Tuning a nanobody against an acyl-CoA thioesterase

A tryptophan sits on a helix of the acyl-CoA thioesterase from Halobacteriovorax, offering a binder a broad ring to lean on. The site around it includes polar helix residues, a pair of methionines and a strand with backbone available for hydrogen bonding. Every structure and outcome here is a computational prediction, and none comes from an assay.

The target sequence: MTSQRAHTIEDFNIEEGIYEFQVQETHLDTFGHMNNATYLTIFEQARWDMITKNGWGMDRIMREKRGPVVLDINITFKSELRLRQNVKIRSKATSFVNSKVLTFEQEMFDDTGKVYTKFKMTAGLFDLKERKLMGHDPDWLKAVGLSLKA

The starting nanobody: QVQLVETGGGLVQPGGSLRLSCTASGFLVGEGFMNWVRQAPGKGLEWLSGIFGFSGRTYYADSVKGRFTISRDNAKNTLYLQMNSLQPDDTAVYFCAKAIPFLSKGSPGDLFFDYWGQGTQVTVSS

Predicted structure:
């Protein structure tokens, strides 16, 4: 019997998540600038919104004791955000690093298509009971926008 | 200093309603991932509802959908849970909690919530 090959990202349909926010006073320091920690917080909120909508929300995390973990982050700041600006975040999985870890990319952009901030990370599904990464779970992959092609 | 304080629990008859409040200090509820969780006697924690960050999108467990409504008042920095059509099996301690959506590698935490309130008792009994 031949071994079944591991899936690659090309075996999946990739769906983007969209998250919207408006820049508010609480996002900005006294000089009108958004600090780096706030950018990270908002990107995290976008990821949380996506996985919750896609079936891996808090109910499942608490029941199964399995949830997302971040391993590496890279962030690039391209243009300054302004008070009251309406911003969108698009989020998608982009590749598999190995059998347990995937890459995930996010961008802050506006309705004209201008990109303000780019975010990349590697992430996986973490087993809280065993304290280690798990292999790619089909429902977890669906949560990050990946569905096997027919 | 982060603090969450629940109020509004009490004794109610079956079919009745209660509104729980959770006032936060040390962070803004309008920017957090805020949730209601309950623990019935002798049972584990049960997630009920969440309201997310800047979008304000809400989510509900199937067990409470249609009966419970999560909301917030950002000016008062307060989270609410309106509970209608209460039944005896809704008897529990109700907590508000701020979620930790993605753990960082090297984080010591065992929980997906970084801050919890003390809880408020809801008892549904005739």
């Amino acid at each position: 019997m031949t071994s079944q090959r591991a899936h690659t990202i090309e075996d999946f349909n990739i769906e983007e998540g969209i998250y919207e926010f408006q820049v508010q006073e609480t996002h900005l320091d006294t000089f009108g600038h958004m600090n780096n920690a706030t950018y990270l917080t908002i990107f995290e909120q976008a990821r949380w919104d996506m996985i919750t909508k896609n079936g891996w929300g808090m109910d499942r995390i608490m029941r199964e004791k399995r949830g997302p973990v971040v391993l590496d982050i890279n962030i690039t700041f391209k243009s300054e955000l302004r008070l009251r600006q309406n911003v969108k975040i698009r989020s998608k999985a982009t590749s598999f690093v190995n059998s347990k870890v995937l890459t995930f990319e996010q961008e802050m952009f506006d309705d004209t298509g201008k990109v303000y901030t780019k975010f990349k990370m590697t992430a996986g599904l973490f087993d809280l009971k065993e304290r280690k990464l798990m292999g790619h779970d089909p429902d977890w992959l669906k949560a990050v926008g990946l569905s096997l092609k027919a | 200093q982060v603090q969450l304080v629940e109020t509004g629990g009490g004794l109610v008859q079956p079919g009745g309603s209660l509104r729980l409040s959770c006032t936060a200090s040390g962070f803004l509820v309008g920017e957090g991932f805020m949730n209601w969780v309950r623990q019935a006697p002798g049972k584990g924690l049960e997630w009920l509802s969440g309201i997310f960050g800047f979008s304000g999108r809400t989510y509900y467990a199937d067990s409470v959908k249609g009966r419970f409504t999560i909301s917030r008042d950002n000016a008062k920095n307060t989270l609410y849970l309106q509970m209608n059509s209460l039944q005896p099996d809704d008897t529990a301690v109700y907590f508000c909690a701020k979620a930790i959506p993605f753990l960082s590698k090297g984080s010591p935490g065992d929980l997906f919530f970084d801050y919890w309130g003390q809880g408020t008792q809801v008892t549904v009994s005739s």

Residues are numbered sequentially along each chain, without an antibody numbering scheme, which makes the target's tryptophan W48. Each design adds a mutation to the best nanobody so far, called the parent, and is compared with it.

F112I, in the nanobody's CDR3 loop, ranks far worse. The phenylalanine lies against target M58, I61, G67, P68 and L128, whereas the isoleucine design has no reliably predicted binding pose. A smaller, branched side chain probably cannot cover this largely nonpolar patch as a flat ring does.

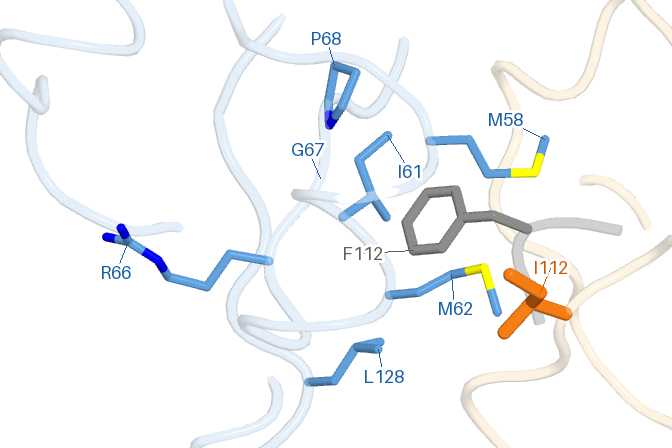
F112I, with the old side chain in gray, the new one in orange and target residues including M58, I61 and P68 in blue. Dashes in these pictures mark polar contacts in a single prediction; the text counts only contacts that most of the models share.

F33H, in CDR1, is predicted to weaken binding. The parent's ring rests on target Q45 and W48, and with histidine the placement of the nanobody becomes uncertain. A smaller, more polar ring may be a poorer partner for the tryptophan.

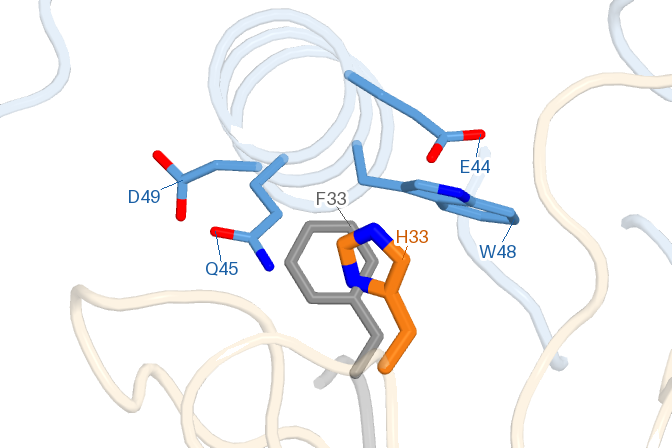
F33H beside target Q45 and W48.

F54N, in CDR2, ranks about level with the parent, which stays in place. Phenylalanine presses against target H27, I42 and Q45, while asparagine only grazes Y19, F21, H27 and Q45. Contacts elsewhere shift in both directions, and the ring appears dispensable in this design.

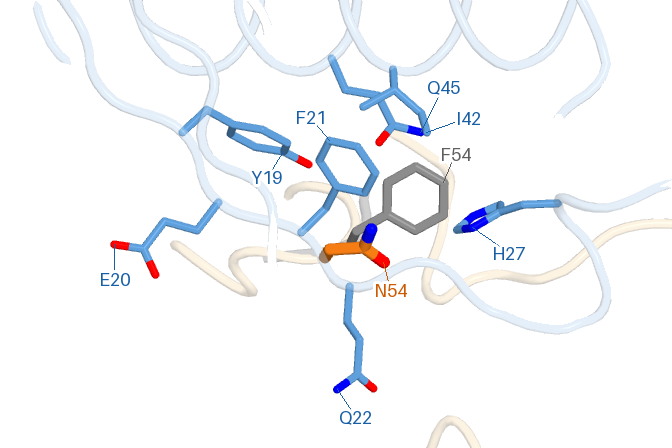
F54N among target Y19, F21, H27, I42 and Q45.

With P101V, in CDR3, the modelled interface deteriorates. Proline meets target E44 and W48, but the valine design yields no dependable complex. Proline restricts the backbone, so it may help hold the loop in shape.

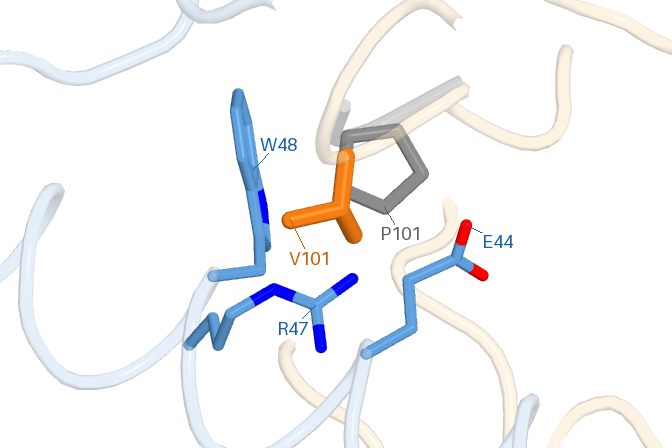
P101V near target E44, R47 and W48.

F112Y outperforms the starting design in silico and becomes the parent. Tyrosine keeps the ring's contacts with target M58, I61, G67, P68 and L128, and adds hydrogen bonds to the backbone of G67 and P68. Its hydroxyl seems to suit a greasy patch edged with polar backbone atoms.

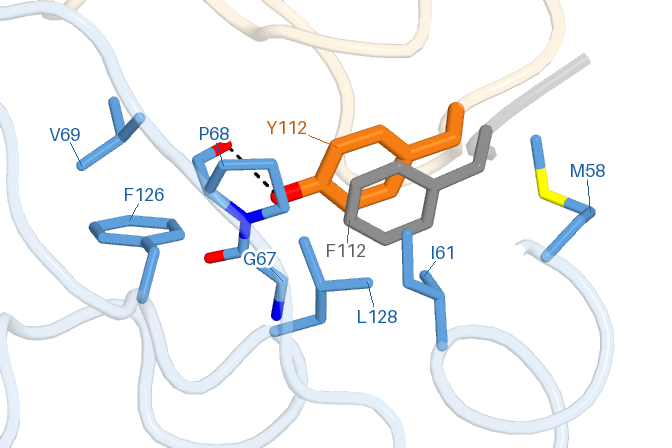
F112Y with target M58, I61, G67, P68 and L128.

Y59L, in CDR2, is predicted to be very harmful. Tyrosine hydrogen-bonds to target D49 and leans on T52, and its replacement leaves no trustworthy pose. Leucine cannot form that bond, although this alone does not establish the cause.

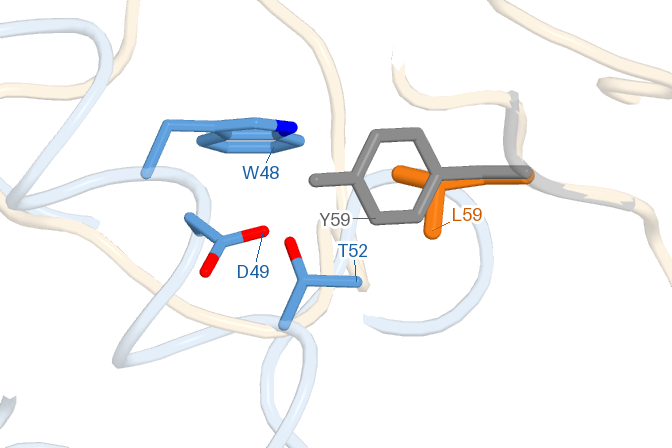
Y59L laid onto the parent's pose, by target W48, D49 and T52.

F54I underperforms badly in silico. In this parent the ring touches target H27, T38, T41 and I42, while the isoleucine design cannot be placed with confidence. Since asparagine is tolerated in the earlier parent, the trouble may be isoleucine's branched shape more than the missing ring.

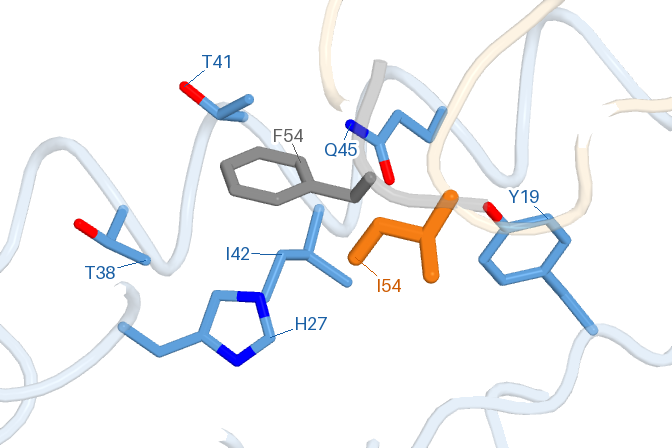
F54I facing target H27, T38, T41 and I42.

L103V, in CDR3, ranks worse. The leucine's backbone hydrogen-bonds to the backbone of target P68 and V70, and valine retains only the V70 bond. Branching close to the main chain might alter how the loop meets the strand.

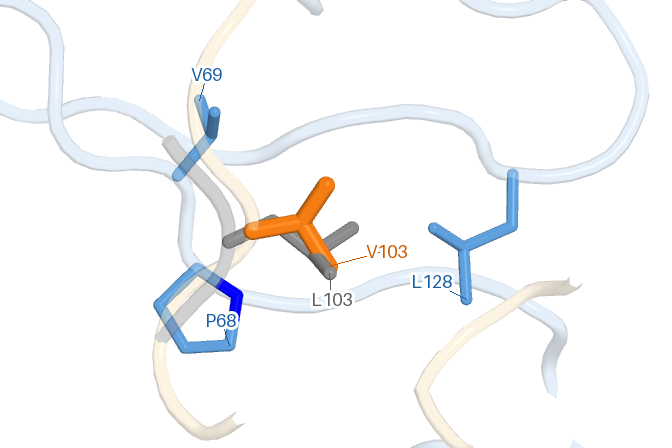
L103V alongside target P68, V69 and L128.

Y112D is predicted to weaken binding sharply. Tyrosine covers the patch around target M58 and I61 and bonds to the nearby backbone, but with aspartate no convincing pose emerges. Removing the ring and putting a charge among nonpolar groups are both likely to be costly.

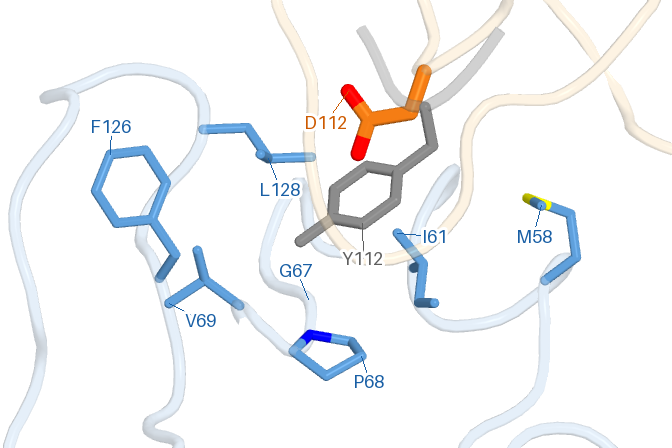
Y112D amid target M58, I61, G67, P68 and L128.

The modelled interface improves with L103P, which joins F112Y in the parent. Like valine, proline keeps the backbone bond to target V70 and loses the one to P68, so that loss cannot explain their opposite outcomes. Proline may instead stiffen the loop in a suitable shape. CDR1 also gains contacts with target T26, H27 and Q45, while some CDR3 packing is lost.

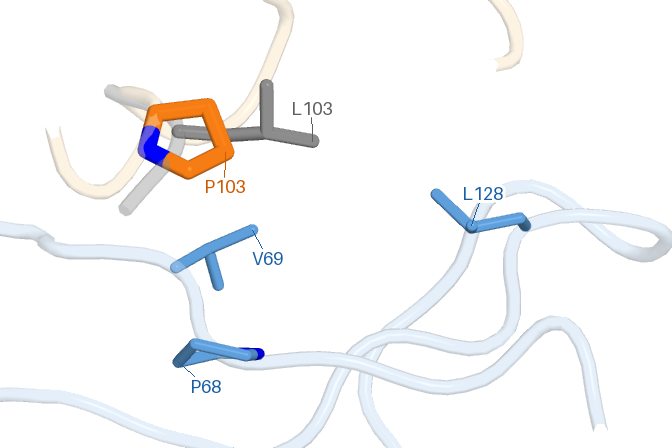
L103P alongside target P68, V69 and L128.

F102W, next door in CDR3, ranks far better and is carried forward. Tryptophan preserves the phenylalanine's packing against target R47, W48, I51, P68 and V70, along with its backbone hydrogen bond to E44. It also reaches target M121, a contact the parent had lost. The larger ring plausibly fills the space between helix and strands more completely.

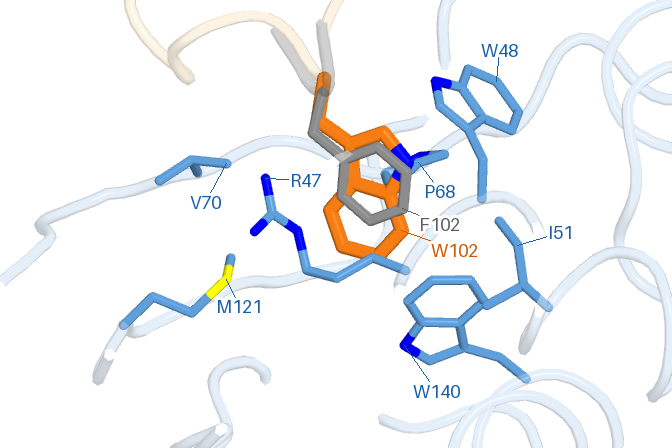
F102W surrounded by target R47, W48, I51, P68, V70 and M121.

With F52R, in CDR2, the modelled interface deteriorates severely. Phenylalanine sits against target Y19, Q45, W48 and D49, whereas the arginine design has no reliable pose. The acidic D49 might look like an invitation for a positive charge, but ring packing seems to matter more here.

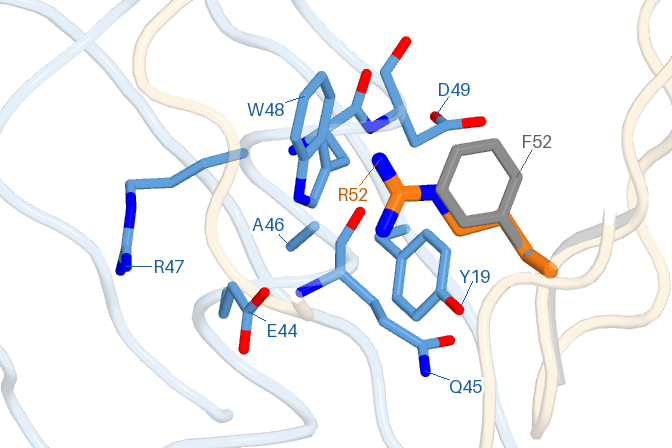
F52R laid onto the parent's pose, near target Y19, Q45, W48 and D49.

Y112F, a return to the original residue, underperforms the parent in silico. The ring touches the same target residues, but the hydrogen bond to the backbone of target P68 disappears. This supports the idea that the hydroxyl itself is useful.

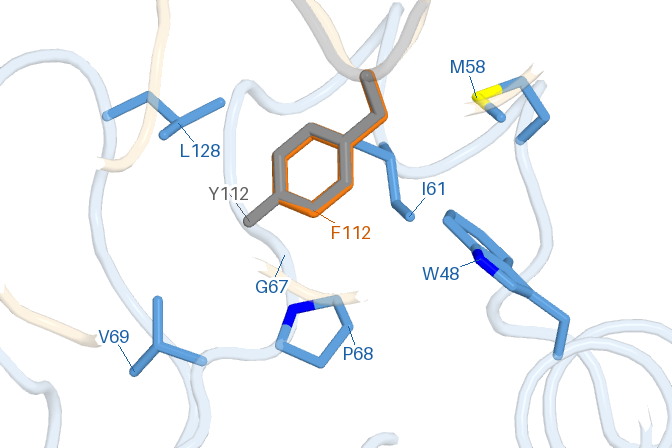
Y112F with target W48, M58, I61, G67, P68 and L128.

A99V, in CDR3, is predicted to be strongly harmful. Alanine only brushes target M58, while valine settles against both W48 and M58. The added contacts do not explain the result, though the extra bulk could crowd the base of the loop.

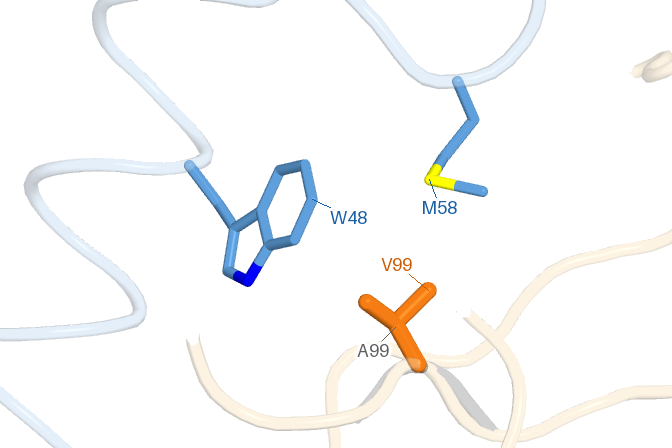
A99V next to target W48 and M58.

K105I, also in CDR3, is predicted to be harmless but brings no clear gain and is not kept. Both residues lie against target V69, L71 and L133 and pair backbone to backbone with V70. Some neighboring contacts drop away, but the lysine's charge appears unnecessary.

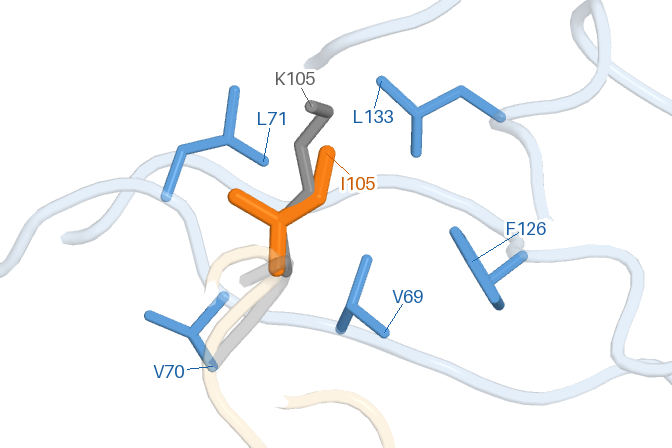
K105I over target V69, V70, L71 and L133.

Y59A leaves the ranking about unchanged, and the parent stands. Alanine gives up the hydrogen bond to target D49 and the packing against D49, T52 and K53, only just reaching T52. The tyrosine's contacts therefore look optional in this parent, and the earlier Y59L result may reflect leucine's shape or the different background.

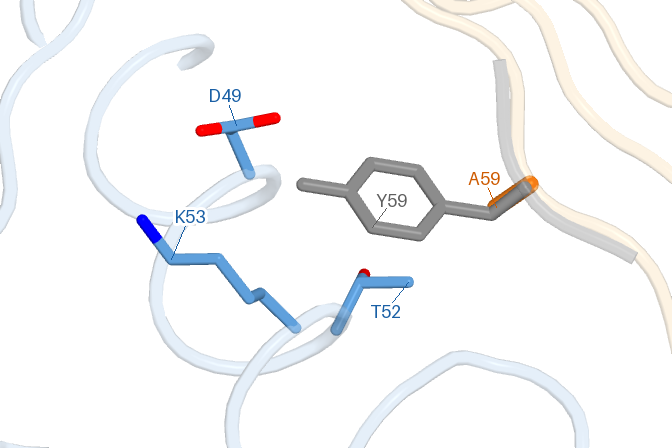
Y59A by target D49, T52 and K53.

E31D, in CDR1, performs much like the parent in silico and is not adopted. Glutamate hydrogen-bonds to target T26 and touches H27, while the shorter aspartate bonds to H27 instead. Both bond through their backbone to target Q45, suggesting that this polar corner accommodates either length.

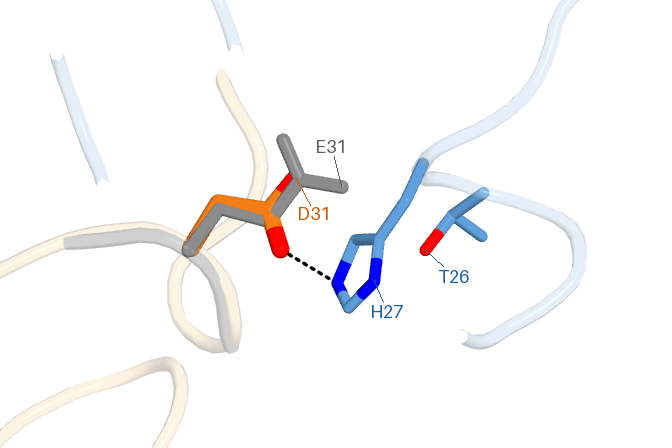
E31D beside target T26 and H27.

The best design overall carries F102W, L103P and F112Y. It ranks far better than the starting nanobody, and its interface is predicted with confidence.

Its sequence: QVQLVETGGGLVQPGGSLRLSCTASGFLVGEGFMNWVRQAPGKGLEWLSGIFGFSGRTYYADSVKGRFTISRDNAKNTLYLQMNSLQPDDTAVYFCAKAIPWPSKGSPGDLYFDYWGQGTQVTVSS

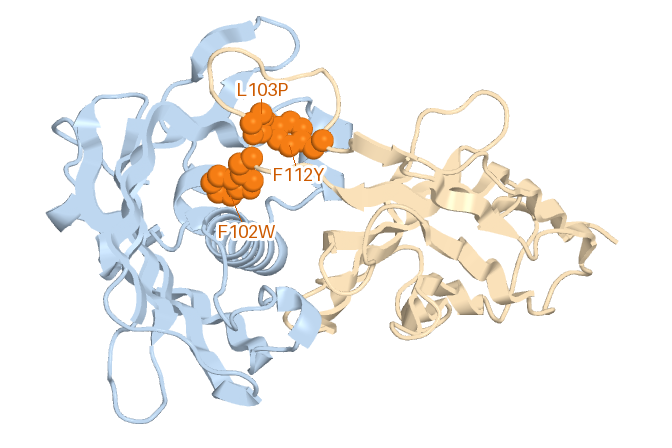
The whole final complex, with the target in pale blue, the nanobody in pale orange and the side chains changed by F102W, L103P and F112Y as orange spheres.

Against this target, the predictions favor a CDR3 anchored by aromatic rings. Nanobody position 102 does best with a tryptophan that reaches from target W48 to M121, and position 112 with a tyrosine that covers the M58 and I61 patch while bonding to the backbone of target P68. Prolines are preferred at nanobody positions 101 and 103, in a loop that pairs with the target's backbone at V70. Phenylalanines at nanobody positions 33 and 52 complete the packing around the target's tryptophan, and position 99 does better as a small alanine.

There is more latitude at nanobody positions 31 and 105, and a selective tolerance at 54 and 59, which accept asparagine and alanine respectively. The predictions argue against isoleucine at 54, leucine at 59, valine at 99, 101 or 103, histidine at 33, arginine at 52, and giving up the ring at 112.